Engineer: The target is ribosomal protein L25p of the large subunit, from a hydrothermal vent metagenome, and this may be just one domain of it.

Target sequence: MIQEYQLHPVHGDVIHVDLRVAVPGQVTNYLVPVKTTGTPKGLKNKGVLMIQKKRVKVRGAIEDIPTNFTLNVTDLDRDDSILVRDMEVPANCRLMDRADVAVVGVIKAK

Starting minibinder: GIRLELIDREGNHFTFRIRYGDYSFRVDVEYIEDDAPIITNDPDDDEANKILKEIVDEIIEKVKRLLNQ

The predicted pose of the binder on its target:
């Protein structure tokens, strides 16, 4: 993943004099997709998984950013959710979304 | 009230548009035979989440009817 500014360095004039290319390993925000794995026990045929955030905003250097977050939903019961604060992230990254926002939840249908 | 319109289908993957007054958003439904269906709304804001929770039963019922055709 590359910042828009980094993707188009200034080429009109003496580029190195203008604004110089961004430093490799520059920390910025990335949108990282969320995936789920497993099946909620006890609600297999009666529950519905709601993916309430398809992507989460992660701040870090591009080499530290995961390709995706995979959330195991096996232990979720009816009306349980995985919040942003419940997610595990590499130590060199930070989640920038609000901590109390639900990422995935289970609700009962019918 | 709330209007639900099927706008795309690919096998067991359904895309609906949900309209409520001037507000609209998309919902993707993945129906899984032996597993809980997965529903995702876009955008992921609080208003879409509230509306979706109110009509999830209608969405799933419509998906099941389409699968029986």
């Amino acid at each position: 993943m590359i910042q828009e500014y980094q993707l188009h360095p200034v080429h009109g004039d003496v580029i190195h004099v203008d604004l110089r290319v961004a430093v490799p390993g520059q920390v910025t925000n990335y949108l990282v997709p969320v995936k789920t794995t497993g099946t909620p026990k006890g609600l297999k045929n009666k529950g519905v998984l709601m993916i309430q955030k398809k992507r989460v905003k992660v701040r870090g250097a591009i080499e530290d950013i995961p390709t995706n977050f995979t959330l195991n939903v096996t232990d979720l019961d009816r009306d349980d959710s995985i919040l942003v604060r419940d997610m595990e992230v590499p130590a060199n990254c930070r989640l920038m979304d609000r901590a109390d926002v639900a990422v995935v939840g289970v609700i009962k249908a019918k | 009230g709330i209007r639900l319109e099927l706008i795309d289908r690919e096998g067991n993957h359904f895309t609906f548009r949900i309209r409520y007054g001037d507000y609209s958003f998309r919902v993707d439904v993945e129906y899984i035979e032996d597993d809980a269906p997965i529903i995702t709304n876009d955008p992921d804001d609080d208003e879409a989440n509230k509306i979706l929770k109110e009509i999830v039963d209608e969405i799933i019922e419509k998906v099941k009817r389409l699968l029986n055709q």

Where is the site?

Analyst: It centres on the target's strand from Gly47 to Ile51, with the lysine-rich loop after it and the tail around Lys110. The binder's fourth strand pairs with that strand, and its helix lies alongside. All structures here are computed, and each mutation's effect is inferred from a prediction of the interface rather than measured.

Engineer: What happens with D34G and A36S together?

Analyst: Predicted affinity falls, and the binder has no reliable placement. Its loop residue Asp34 had no lasting contact, while Ala36, on the fourth strand, only brushed target Lys44, Gly47 and Leu49. The mutations can't be separated, and the starting design stays.

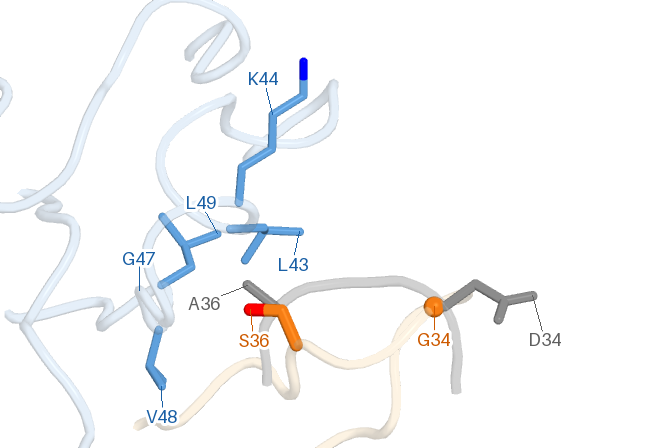
A36S and D34G near target Leu43, Lys44, Gly47 and Leu49, with old side chains gray, new ones orange and target residues blue. Here and below, any dashes link polar atoms that lie close in one sampled model; the description keeps to bonds found in a majority of the models.

Engineer: And D34S alone?

Analyst: It also lowers predicted affinity, leaving the binding geometry uncertain. Binder Asp34 had no regular partner, so contacts don't explain this. Its charge or its influence on the loop's shape may matter.

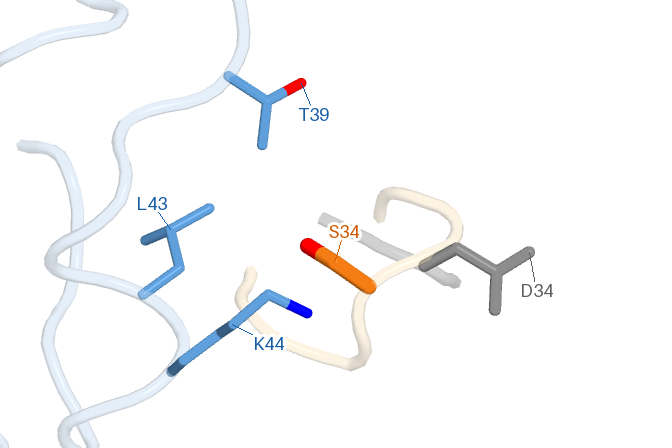
D34S with target Thr39, Leu43 and Lys44.

Engineer: What about S24V with N41I?

Analyst: Predicted affinity rises, making this the best design so far. Binder position 24, on the third strand, is off the interface either way. On the fourth strand, Asn41 only grazed the target, whereas Ile41 forms a backbone hydrogen bond with target Ile51 and rests against Gln52. Binder Asp42 also gains a salt bridge to target Lys54. Branched side chains favor strands, which may extend the pairing, though neither mutation is tested alone.

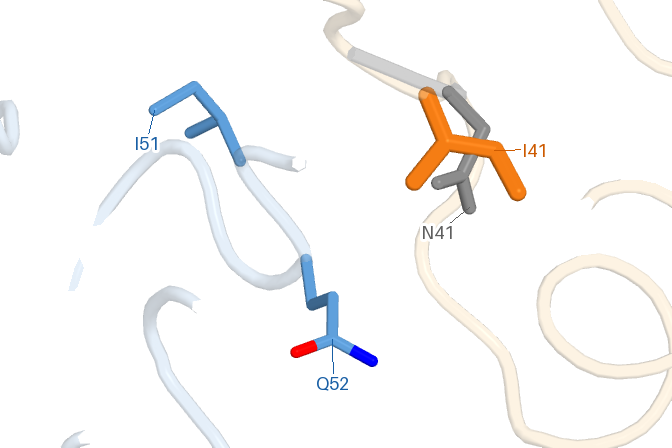
N41I beside target Ile51 and Gln52.

Engineer: How does A36S do on that design?

Analyst: Predicted affinity falls sharply, with no dependable arrangement of the complex. Binder Ala36 lay loosely by target Thr39, Pro40, Gly47 and Leu49. Perhaps a hydroxyl finds no partner with the strand in this shape.

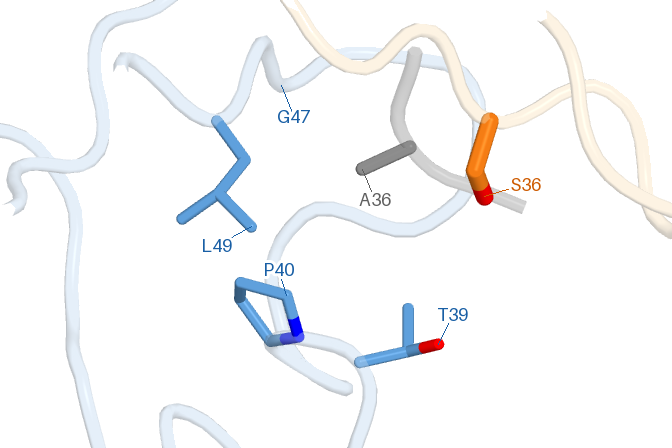
A36S laid onto the earlier design's pose, near target Thr39, Pro40, Gly47 and Leu49.

Engineer: What does D34F do?

Analyst: It brings a large fall in predicted affinity, and no clear docking. Binder Asp34 now skims target Lys44 and Asn45, polar surroundings that plausibly suit a carboxylate better than an aromatic ring. Serine's poorer result also fits a role for the charge.

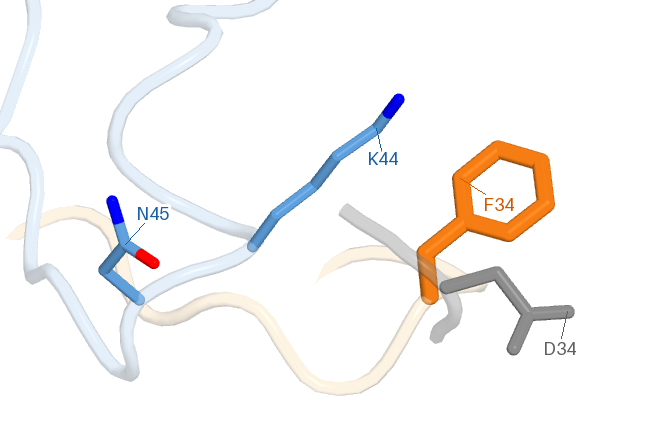
D34F near target Lys44 and Asn45.

Engineer: And P37A, on the fourth strand?

Analyst: Predicted affinity rises, and the mutation is kept. Binder Pro37 had a backbone hydrogen bond with target Leu49, and Ala37 bonds to Gly47 as well. Proline lacks an amide hydrogen, so alanine probably supplies a missing donor. Binder Asp35 shifts from target Thr39 to Lys46, and Val56 replaces binder Lys53 in packing against target Met50.

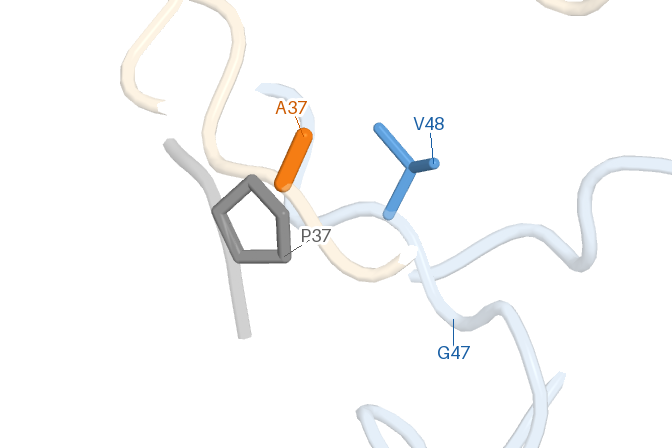
P37A beside target Gly47 and Val48.

Engineer: What about D57Y, in the helix?

Analyst: Predicted affinity drops steeply, and the model cannot place the binder reliably. Its Asp57 lay against target Ala109 and Lys110 and hydrogen-bonded to the Lys110 backbone. A large, neutral ring probably cannot reproduce that short polar link.

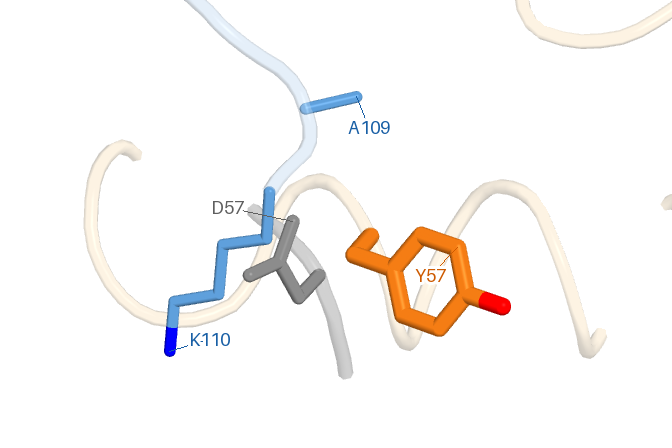
D57Y next to target Ala109 and Lys110.

Engineer: How does A36L fare?

Analyst: There is a large fall in predicted affinity, with no settled binding position. Binder Ala36 lightly touched target Leu43, Lys46 and Gly47, and leucine may be too big for that corner.

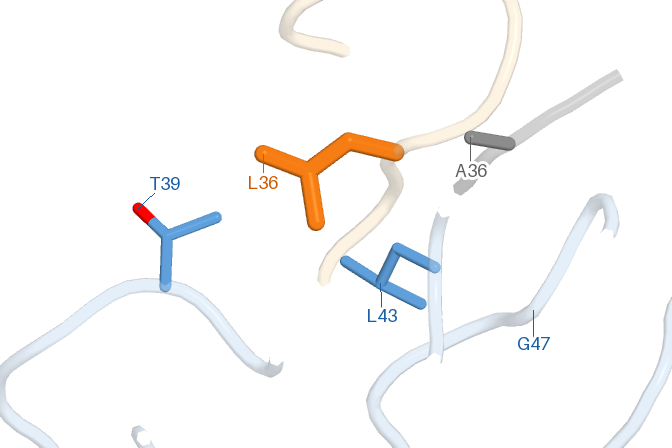
A36L near target Thr39, Leu43 and Gly47.

Engineer: And D44I, in the loop before the helix?

Analyst: Predicted affinity falls a long way, and the docking becomes uncertain. Binder Asp44 leaned on target Lys53 and formed a salt bridge with it. Isoleucine cannot pair with that charge, a likely reason for the loss.

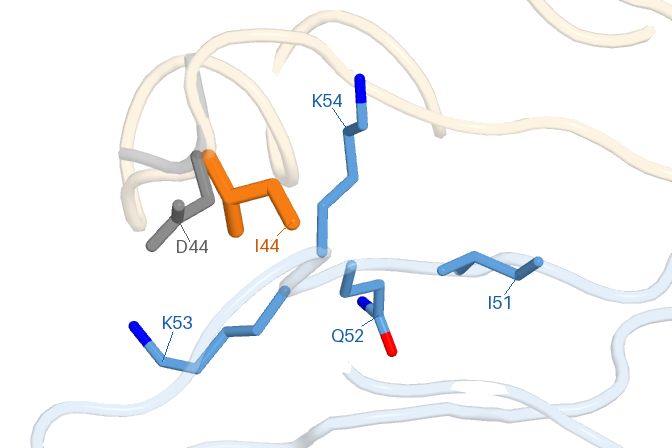
D44I laid onto the earlier design's pose, near target Gln52, Lys53 and Lys54.

Engineer: What do I32Y, D35R and I39D do together?

Analyst: They lower predicted affinity greatly, leaving no trustworthy complex. Binder Ile32 grazed target Leu43, Asp35 lay against Lys46, and Ile39 covered Val48 while pairing with the Leu49 and Ile51 backbone. Arginine beside lysine and a carboxylate against valine both look unfavorable, but the blame can't be divided.

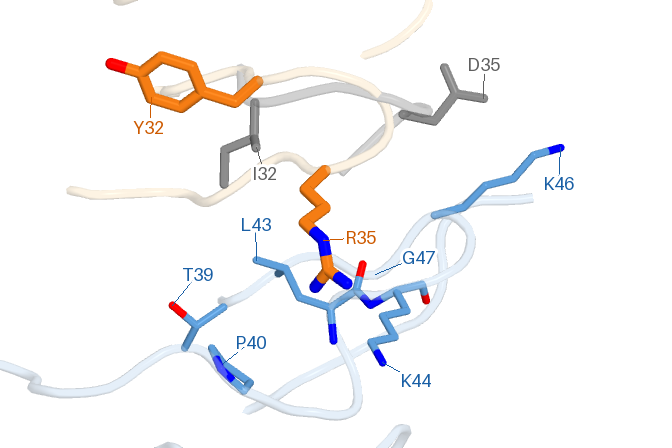
D35R and I32Y laid onto the earlier design's pose, near target Leu43, Lys44 and Lys46.

Engineer: What about A37S, I39V and K53Q?

Analyst: Predicted affinity falls markedly, although the strand pairing survives. Binder Ser37 and Val39 keep their backbone bonds, and Val39 still covers target Val48 and adds Met50, which binder Val56 loses. In the helix, Gln53 skims target Met50 and Gln52 as lysine did. These small shifts don't explain so large a fall.

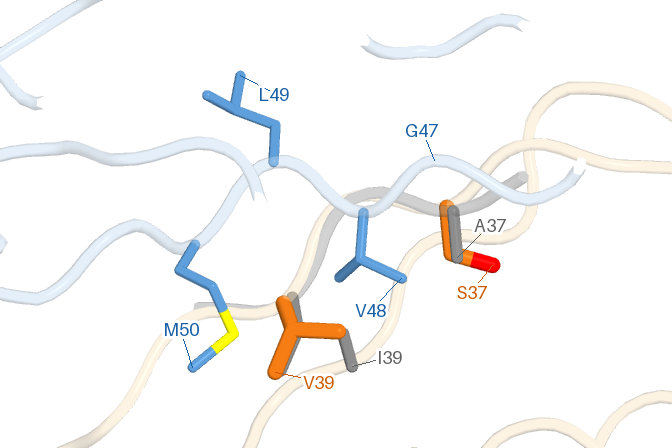
I39V and A37S along target Gly47 to Met50.

Engineer: And L52Y, K53T and V56L, all in the helix?

Analyst: Predicted affinity is far lower, and the binder's position is unresolved. Its Leu52 sat on target Met50, its Lys53 made only glancing contact, and Val56 nestled against target Val48, Met50 and Ile107. Larger side chains at 52 and 56 may crowd this hydrophobic patch, though no mutation is isolated.

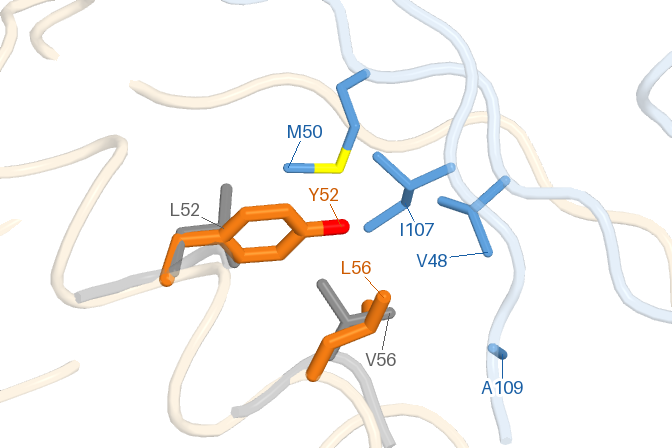
V56L and L52Y laid onto the earlier design's pose, near target Val48, Met50 and Ile107.

Engineer: What does A36S do now that the binder has Ala37?

Analyst: This time predicted affinity rises, and it becomes the best design so far. Where alanine made light contact, binder Ser36 hydrogen-bonds to the backbone of target Leu43, Lys46 and Gly47 and nestles against Leu43. Binder Ile32 also settles on Leu43, and Asp34 gains a backbone bond with Lys46. Only P37A separates this from the earlier lone A36S, so removing proline probably lets the hydroxyl reach its partners. A mutation's value can depend on its neighbor.

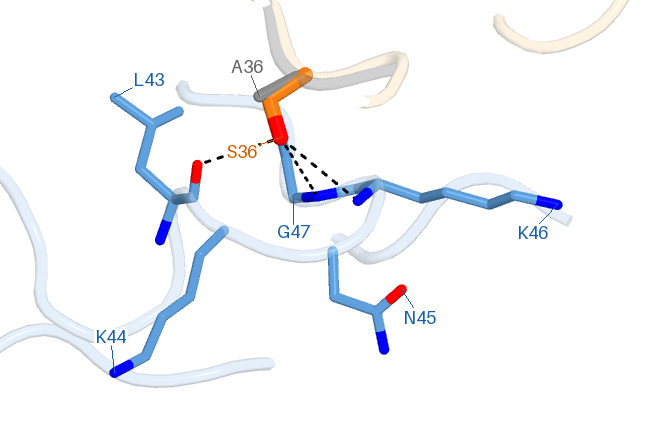
A36S beside target Leu43 to Gly47.

Engineer: How about N49Q, in the helix?

Analyst: Predicted affinity falls heavily. Binder Asn49 hydrogen-bonded to the backbone of target Gln52, while the longer glutamine only rests against that residue. Binder Ile32 also loses target Leu43, and Asp42 loses a salt bridge to Arg55, suggesting that the extra length disturbs the wider fit.

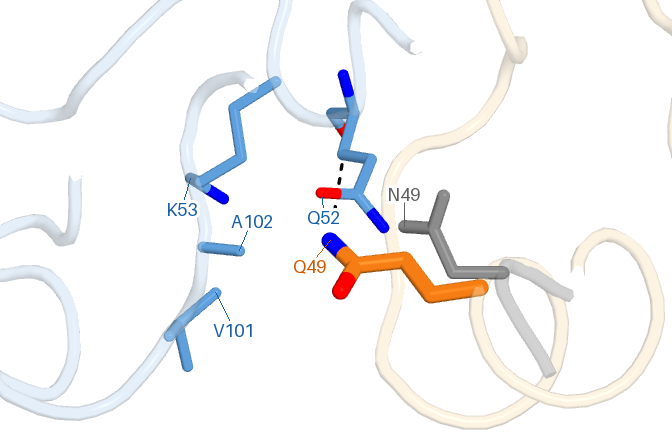
N49Q near target Gln52, Lys53, Val101 and Ala102.

Engineer: And D46E with D57G?

Analyst: The pair causes a large fall in predicted affinity. Binder position 46, in the loop, loses its salt bridge to target Arg98, and Gly57 merely grazes Ala109, without the bond to Lys110. Binder Asp42 loses target Arg55, though Val56 gains Val48. Glycine also tends to destabilize helices, but this design alone can't separate the mutations.

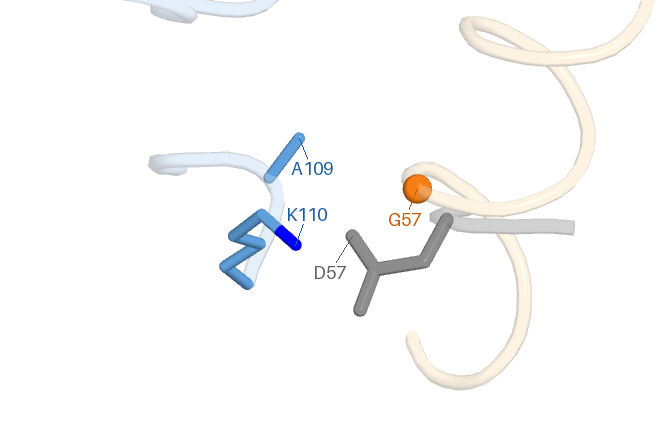
D57G beside target Ala109 and Lys110.

Engineer: What about D42N, L52F and K53E?

Analyst: Predicted affinity again falls far, with no convincing docked structure. Binder Asp42 formed salt bridges with target Lys54 and Arg55, which neutral asparagine cannot do. Phenylalanine may also fit target Met50 less well than leucine, while binder Lys53 was hardly engaged. Any of the mutations could contribute.

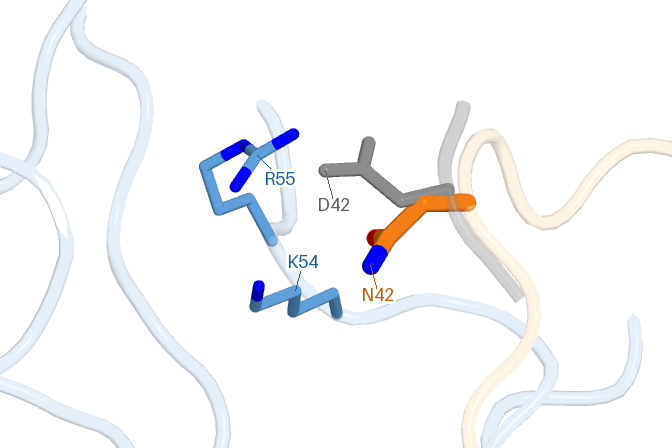
D42N laid onto the earlier design's pose, near target Lys54 and Arg55.

Engineer: And D46E by itself?

Analyst: Predicted affinity is essentially unchanged, so the best design so far keeps Asp46. Glutamate preserves the charge and the salt bridge to target Arg98. That points to D57G, alone or in combination, as the trouble in the earlier pair.

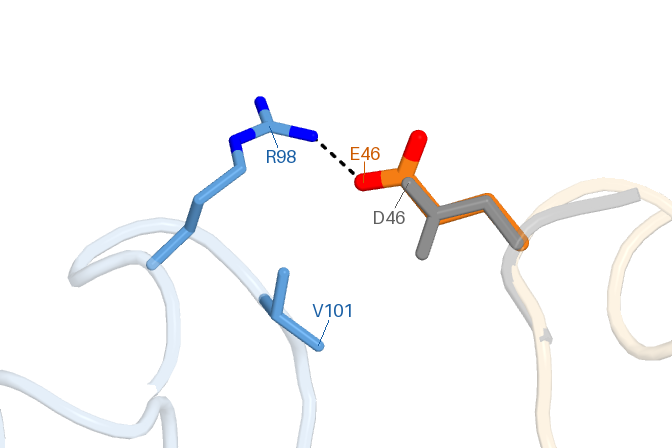
D46E near target Arg98 and Val101.

Engineer: What do I2M, D46E and N49P do together?

Analyst: Predicted affinity rises, and all three are kept. Binder position 2, on the first strand, stays off the interface, and Glu46 has no lasting contact with target Arg98. Pro49 gives up the hydrogen bond to target Gln52 but lies against both Met50 and Gln52. Binder Lys53 gains target Ile107 and Val56 gains Val48, while the Asp34 bond to Lys46, the Ser36 bond to Gly47 and Asp44's close packing on target Lys53 go. Proline often suits a helix's start and may seat this one better, but its contribution isn't isolated.

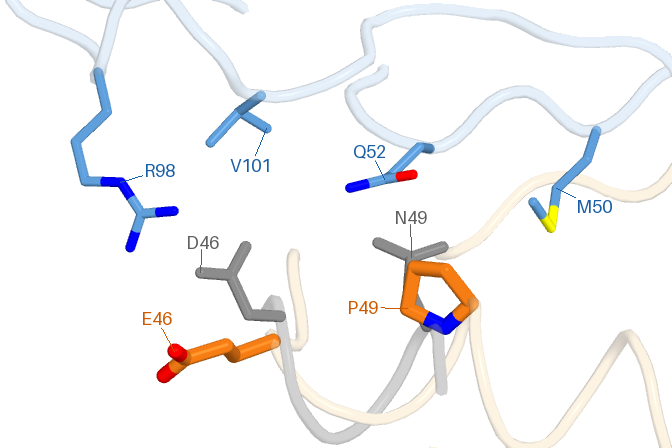
N49P and D46E with target Met50, Gln52, Arg98 and Val101.

Engineer: Which design is best overall?

Analyst: That one, with I2M, S24V, A36S, P37A, N41I, D46E and N49P. Its predicted affinity is far above the starting design's, and its interface is modelled with confidence.

Final sequence: GMRLELIDREGNHFTFRIRYGDYVFRVDVEYIEDDSAIITIDPDDEEAPKILKEIVDEIIEKVKRLLNQ

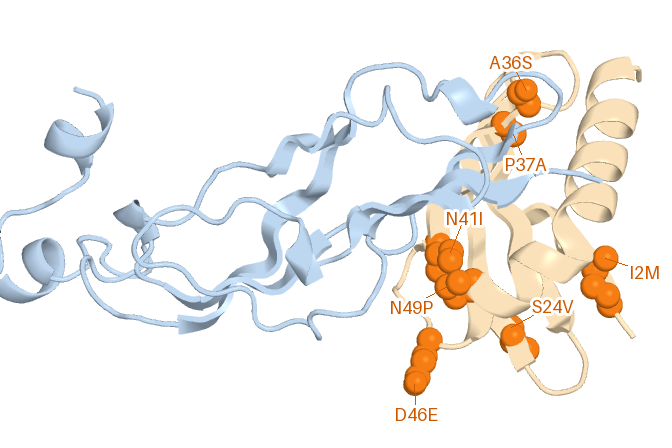
The final complex, with the target pale blue, the binder pale orange and side chains that differ from the start as orange spheres.

Engineer: So what does this target want from a binder?

Analyst: The predictions favor a strand whose backbone pairs with target Gly47, Leu49 and Ile51, with alanine at binder position 37 and isoleucines at 38, 39 and 41. Serine at 36 reaches the target's Leu43 backbone, but helps only once Pro37 is replaced.

On the helix, they favor compact hydrophobic side chains, Pro49, Leu52 and Val56, over target Val48, Met50 and Ile107. Around that core they favor acids facing the basic rim: binder Asp35 by target Lys46, Asp42 with Lys54 and Arg55, Asp44 with Lys53, and Asp57 at the Lys110 backbone.

They disfavor replacing binder Asp34, Asp44 or Asp57, or putting leucine at 36 or glutamine at 49. Aromatics at 52, leucine at 56, charge at 39 and loss of the acids at 35 or 42 also look risky, though those appear only in combination with other mutations.